Target, the fungal protein yippee-like: MGFTYRAYLDEEAKRCKIYACSKCNSHLSTFDYLISKDFHGVHGKAYLFENVVNIVVSHESEVREMTTGKHLIRYISCSGCDEELGWKYIKAYERDQKYKEGKFILEKCGLEQIVSVARDRILK

Starting nanobody (VHH), numbered sequentially along the chain: QLQLVESGGGLVQAGGSMRLSCAASGSLPLYRDGWHRQAPGKQRELVAAIFQGNPNYDDSVKGRFTISRDNTKNTVYLQMNSLKVEDTAVYYCARRDFLRSGKTYWGQGTQVTVSS

Predicted complex (target, then binder):
Amino acid sequence: MGFTYRAYLDEEAKRCKIYACSKCNSHLSTFDYLISKDFHGVHGKAYLFENVVNIVVSHESEVREMTTGKHLIRYISCSGCDEELGWKYIKAYERDQKYKEGKFILEKCGLEQIVSVARDRILK
Amino acid sequence: QLQLVESGGGLVQAGGSMRLSCAASGSLPLYRDGWHRQAPGKQRELVAAIFQGNPNYDDSVKGRFTISRDNTKNTVYLQMNSLKVEDTAVYYCARRDFLRSGKTYWGQGTQVTVSS
């Protein structure tokens, strides 16, 4: 069974909302993947995303006490420039927080929103 | 099976207002409600979403559209103000299930036509 990694950019410039790394413009996620803006990271506001691309997930896990309870996380960084971006939720210990598992936090301060066309096909 | 039924579409003059409703006939434990629209010859786009009371909007509708939810009626609304001809589209409500591999349930769509 093959495992396909995809970084999606929608075409149609005015319709594709991309969240990109503020340092290197690597595409990270889209408005369609945005779950909530009602989160907080180390440096202020943070956004919860269903899927994120062009990142490196730390192999080290940390237990972190949050206002919503204990969570096991792994920090994530930009694969293009190594900038710290946020974390991936690995485990939520409270039942009502389980929806976070497998989801990603990107801190707002590391994000730039752009309107763009698809670029995953650049290898054509 | 979960069903979503839109209502409230129709013809409206530019600058006018309209409210769309989406009644759900089932429940999911954890979900995001959204409104998508599709203009002729264009791809469907998400314009507004709400998750646990937190709304998010596409820039093209921010400040003009408001998404809301009435939990007692299991109904999601889209209040559309200051309508523009460019808002003409079929509007679909959608519910995305965060526990079943991101499955999305779609309504049938309702036409919104904004005349100049």

None of these binders has been made or assayed, and all structures and effects on binding are predictions.

## Variant 1: p.Phe51Tyr

The mutation p.Phe51Tyr, in the binder's CDR2, ranks lower than the starting design. It adds a hydroxyl to the aromatic ring, making the tip longer and more polar. Neither design is placed on the target with confidence, so the loss cannot be traced to a contact. The starting design remains the incumbent, the best design so far and the parent of the next variant.

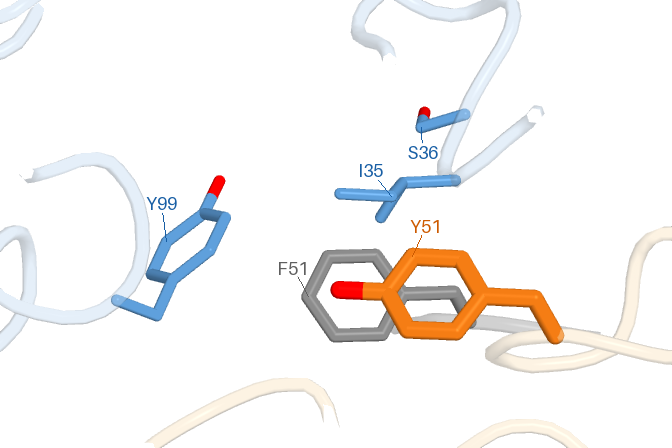
The p.Phe51Tyr site, with the old side chain in gray, the new one in orange, and target residues Ile35, Ser36 and Tyr99 in blue. These views use one predicted model apiece and draw its polar contacts as dashes; the text follows the consensus of the predictions, so the two can differ.

## Variant 2: p.Asp58Ile

Predicted affinity is lower with p.Asp58Ile, also in CDR2. A small, negatively charged side chain gives way to a branched hydrocarbon. The binding geometry is uncertain both before and after, which leaves the drop unexplained, and Asp58 stays.

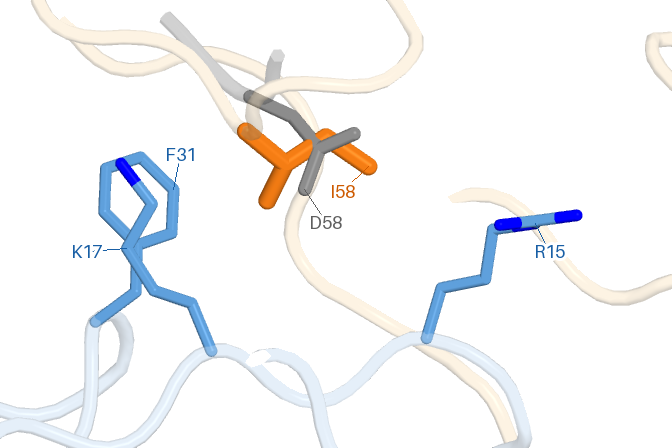
Binder mutation p.Asp58Ile, shown with target residues Arg15, Lys17 and Phe31.

## Variant 3: p.Tyr57Phe

With p.Tyr57Phe in CDR2, the design ranks about level with the incumbent. The ring is retained and only its hydroxyl is removed. Neither version yields a reliable model of the complex, and the mutation is not carried forward.

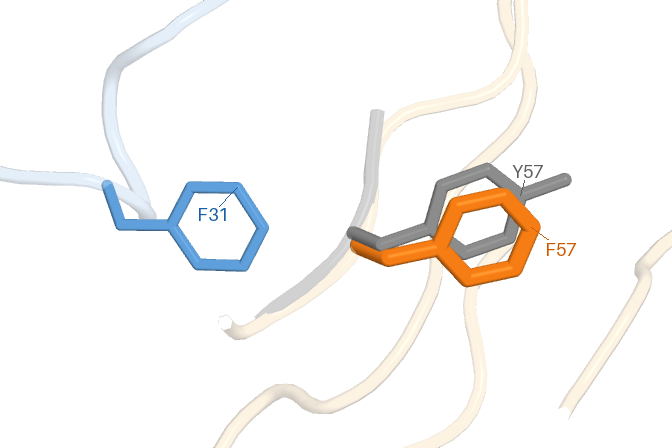
Close-up of p.Tyr57Phe and the target's Phe31.

## Variant 4: p.Gln52Pro

The CDR2 mutation p.Gln52Pro leaves predicted affinity essentially unchanged. Proline restricts the backbone and removes an amide hydrogen, which can reshape a loop, but the binder's placement is uncertain with either residue. The incumbent keeps Gln52.

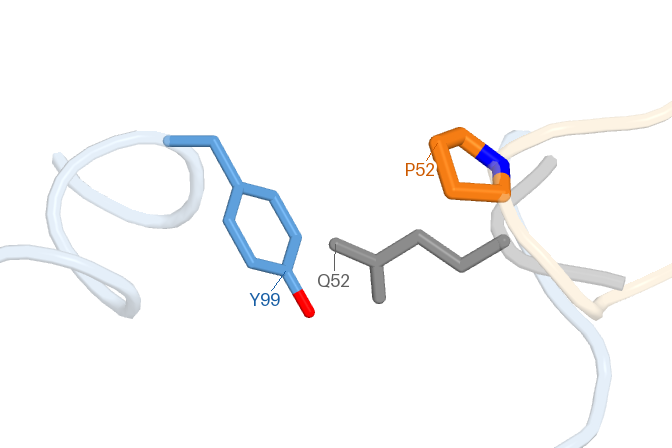
The binder's p.Gln52Pro, drawn with target Tyr99.

## Variant 5: p.Arg96Glu

Reversing a charge in CDR3 with p.Arg96Glu comes out roughly even in the prediction. The new glutamate lies close to target Glu50, where two negative charges would be expected to repel. The incumbent has no dependable binding geometry to compare with, so there may be little interface for that repulsion to spoil. Arg96 is retained.

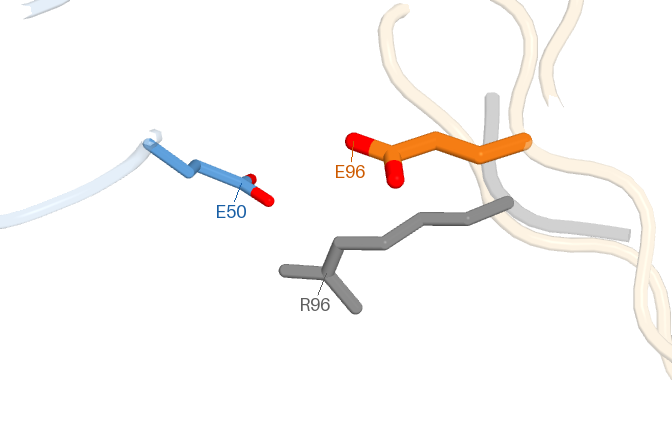
View of p.Arg96Glu with Glu50 of the target.

## Variant 6: p.Phe98Leu

In CDR3, p.Phe98Leu is predicted to boost binding greatly. Whereas the Phe98 design cannot be placed reliably, Leu98 rests against target Ile35 and Glu50, and its backbone forms a hydrogen bond to target Lys103.

Leucine is still hydrophobic, but smaller and more flexible than phenylalanine. It plausibly fits this surface more easily and lets the loop's backbone come within bonding distance. This variant becomes the incumbent.

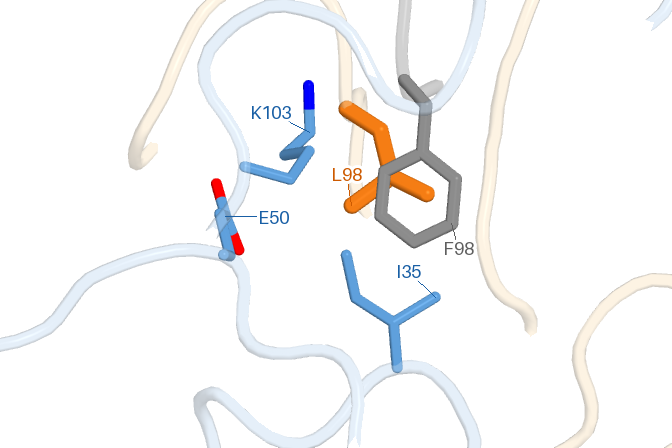
Binder mutation p.Phe98Leu among target residues Ile35, Glu50 and Lys103.

## Variant 7: p.Phe51Arg

The variant carrying p.Phe51Arg in CDR2 ranks far lower than the new incumbent. Binder Phe51 lies against target Ile35 and Tyr99, an aliphatic and an aromatic partner that both suit a nonpolar ring. With arginine, the complex is no longer modelled with confidence. Losing the ring and bringing a charge to this patch probably both carry a cost, and Phe51 stays.

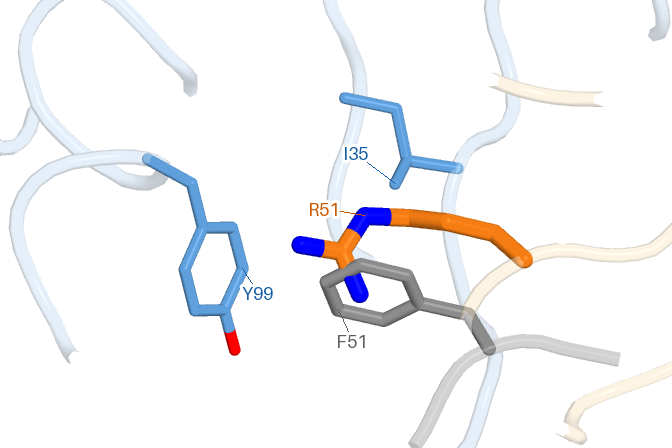
The p.Phe51Arg site with the target's Ile35 and Tyr99.

## Variant 8: p.Asn54Tyr

Placing a larger side chain in CDR2 through p.Asn54Tyr is expected to reduce affinity. Binder Asn54 touches target Asp38, and tyrosine keeps that contact while adding a hydrogen bond to the same residue. These contacts do not explain the decline, although in general a new hydrogen bond can be worth little when both partners must give up bonds to water. The mutation is dropped.

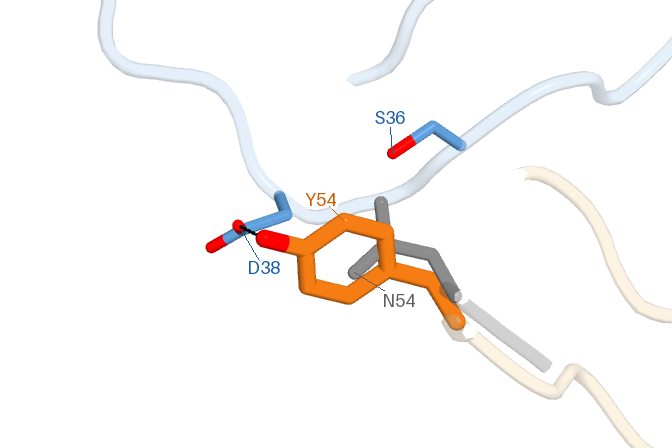
Close-up of p.Asn54Tyr with target Ser36 and Asp38.

## Variant 9: p.Arg32Lys

The conservative CDR1 mutation p.Arg32Lys comes out ahead in the prediction. Binder Arg32 donates hydrogen bonds to the backbone of target Asp32 and Leu34. Lysine preserves these and also forms a salt bridge with target Glu50.

Its compact ammonium group may fit among the backbone carbonyls and the nearby carboxylate better than arginine's broad, flat guanidinium does. Lys32 joins Leu98 in the incumbent.

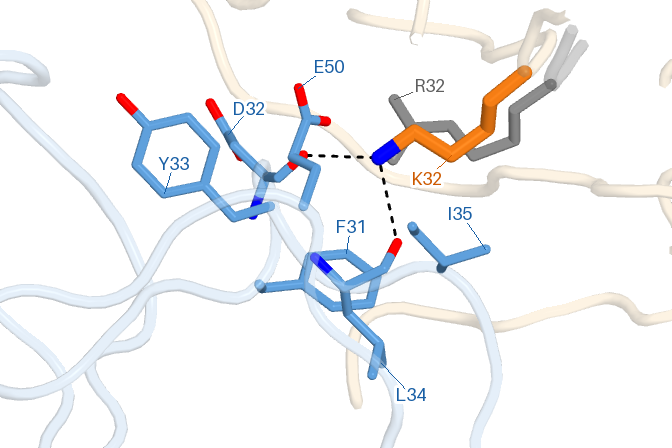
Binder mutation p.Arg32Lys, with the target stretch from Phe31 to Ile35 and target Glu50.

## Variant 10: p.Tyr57Ile

Predicted affinity holds about steady with p.Tyr57Ile in CDR2. Binder Tyr57 only grazes target Lys17 and Phe31. Isoleucine keeps a faint contact with Phe31 alone, while the neighbouring binder residue Asp58 now settles against that same ring. Position 57 appears to be peripheral, and the incumbent keeps its tyrosine.

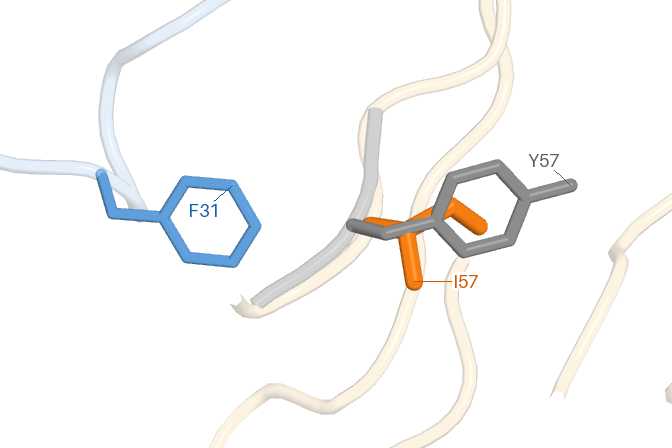
The p.Tyr57Ile site, shown with target Phe31.

## Variant 11: p.Leu98Phe

Restoring the original CDR3 residue with p.Leu98Phe ranks lower. In the incumbent, Leu98 contacts target Glu50 and makes its backbone hydrogen bond to target Lys103. Phenylalanine leans on target Ile35 instead and has neither interaction. This supports the idea that the bulkier ring keeps the loop from seating well, even with Lys32 in the binder. Leu98 stays.

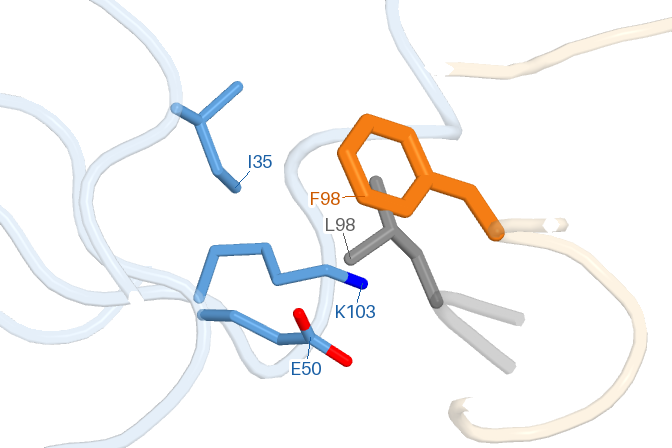
View of p.Leu98Phe with Ile35, Glu50 and Lys103 of the target.

## Variant 12: p.Lys32Tyr

In CDR1, p.Lys32Tyr is predicted to diminish binding sharply. Tyrosine makes contact with target Ile35, but gives up lysine's hydrogen bonds to the backbone of target Asp32 and Leu34, along with the salt bridge to Glu50. Packing by a neutral ring seems a poor substitute for a positive charge among these oxygen atoms. The incumbent is unchanged.

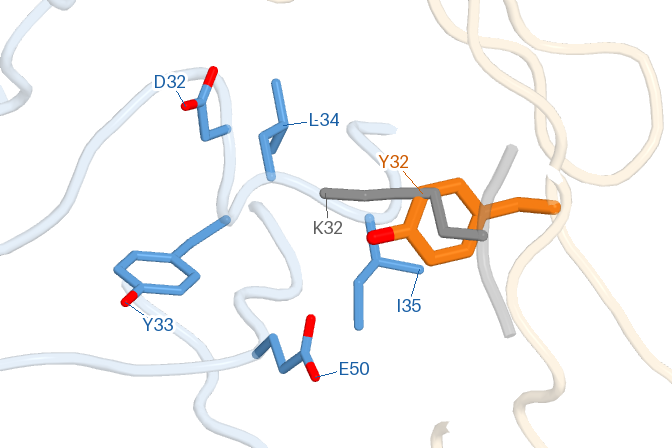
Binder mutation p.Lys32Tyr with target residues Asp32, Tyr33, Leu34, Ile35 and Glu50.

## Variant 13: p.Lys32Glu

A charge reversal at the same position, p.Lys32Glu, comes out far behind in the prediction. The variant has no trustworthy placement on the target, so the reason must be inferred from what lysine does. A carboxylate cannot donate hydrogen bonds to the backbone of target Asp32 and Leu34, and it would repel target Glu50. The binder retains Lys32.

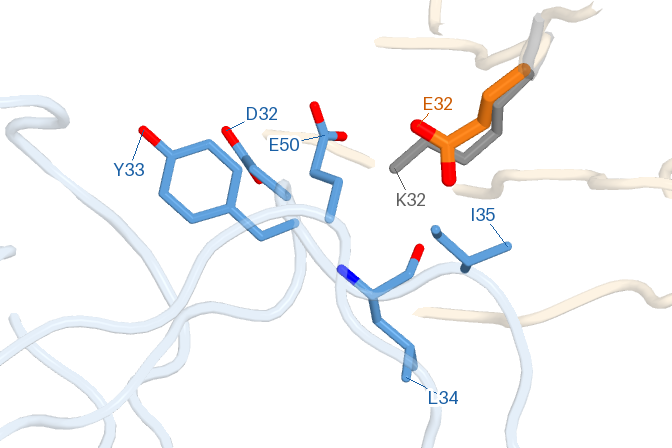
The p.Lys32Glu variant laid onto the incumbent's pose, with target residues Asp32 to Ile35 and Glu50.

## Variant 14: p.Leu30Phe

Enlarging a hydrophobic CDR1 residue with p.Leu30Phe is expected to enhance affinity. Binder Leu30 sits against target Tyr99, and phenylalanine maintains that contact while also reaching target Asp96. Both belong to a helical part of the target. The broad ring probably covers more of this surface and offers Tyr99 an aromatic partner. Phe30 is carried forward alongside Lys32 and Leu98.

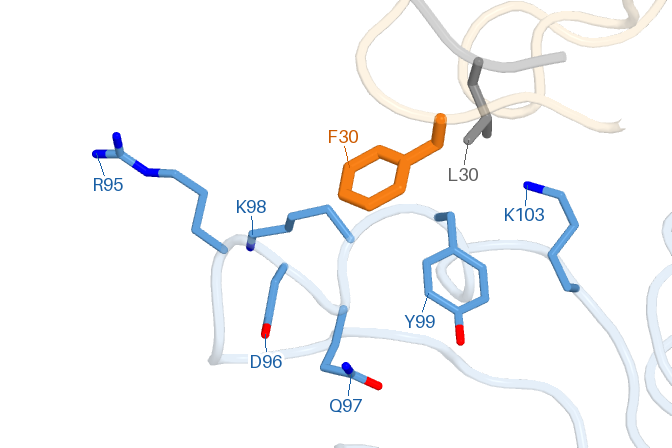
Close-up of p.Leu30Phe with the target stretch from Arg95 to Tyr99 and target Lys103.

## Variant 15: p.Phe51Leu

Predicted affinity is far lower with p.Phe51Leu in CDR2. The incumbent's ring rests on target Ile35 and Tyr99, whereas the leucine variant cannot be positioned with confidence. Since leucine is also nonpolar, hydrophobicity alone appears insufficient here, and the ring's size and flat shape are likely to matter. The mutation is set aside.

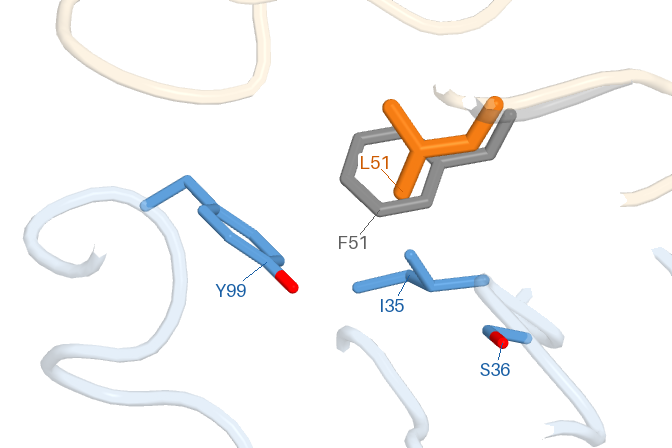
The p.Phe51Leu site with target Ile35, Ser36 and Tyr99.

## Variant 16: p.Leu98Asp

With p.Leu98Asp in CDR3, the design ranks far lower. Aspartate keeps the backbone hydrogen bond to target Lys103 but loses the contact that leucine makes with target Ile35 in this incumbent. Elsewhere, binder Asn56 no longer touches target Lys37.

The backbone bond is evidently not enough by itself. Aspartate resembles leucine in its branching, but its charge is probably ill suited to the nonpolar Ile35 and the nearby acidic Glu50 of the target. Leu98 is kept.

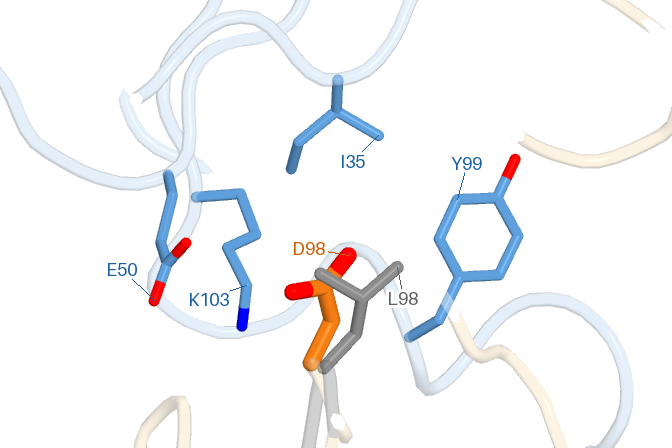
Binder mutation p.Leu98Asp, drawn with target Ile35, Glu50, Tyr99 and Lys103.

## Variant 17: p.Phe51Lys

The CDR2 mutation p.Phe51Lys is expected to reduce affinity severely. It removes the ring that meets target Ile35 and Tyr99, and the modelled binding geometry again becomes unreliable. A flexible chain with a charged tip presumably offers neither the shape nor the nonpolar face that suits this patch. The incumbent stands.

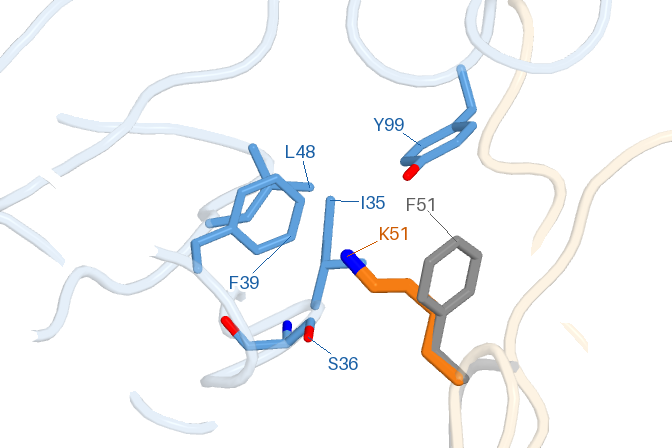
The p.Phe51Lys variant laid onto the incumbent's pose, with target Ile35, Ser36, Phe39, Leu48 and Tyr99.

## The resulting design

The best design overall carries p.Leu30Phe + p.Arg32Lys + p.Phe98Leu: QLQLVESGGGLVQAGGSMRLSCAASGSLPFYKDGWHRQAPGKQRELVAAIFQGNPNYDDSVKGRFTISRDNTKNTVYLQMNSLKVEDTAVYYCARRDLLRSGKTYWGQGTQVTVSS

It ranks far higher than the starting design, and its interface is predicted with confidence.

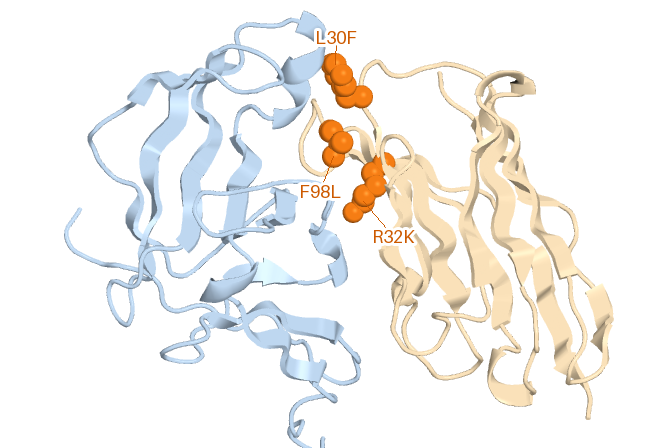
The whole final complex, with the target in pale blue, the binder in pale orange and the side chains that differ from the start as orange spheres.

## What the predictions favor against this target

The predictions favor nonpolar side chains of the right shape around target Ile35 and Tyr99. Binder position 51 contacts both and does best with phenylalanine: leucine, arginine and lysine rank far lower, and tyrosine ranks lower in a comparison where neither geometry is certain. Position 30 prefers phenylalanine to leucine, with the ring reaching target Asp96 as well as Tyr99. Position 98 has the opposite preference, and of the residues tried only leucine combines side-chain packing with a backbone hydrogen bond to target Lys103.

At binder position 32, the predictions favor a positively charged hydrogen bond donor for the backbone of target Asp32 and Leu34, with lysine ahead of arginine. Those backbone bonds persist in the final model, while lysine's salt bridge does not. There, binder Arg96 pairs with target Glu50, although its contribution is uncertain because it is varied only in the starting design.

Other contacts complete the modelled interface, with no mutation to test their importance. Binder Asn56 meets target Leu34 and Lys37. In the binder's framework, Gln43 touches target Lys14, and Leu46 lies against target Phe31 and Asp32. Position 57, by contrast, appears tolerant, accepting phenylalanine or isoleucine with little predicted change.

The changes to avoid, as predicted, are loss of the aromatic ring at binder position 51, tyrosine or glutamate at 32, and aspartate or phenylalanine at 98. Tyrosine at 54 and isoleucine at 58 are also disfavored, though less severely.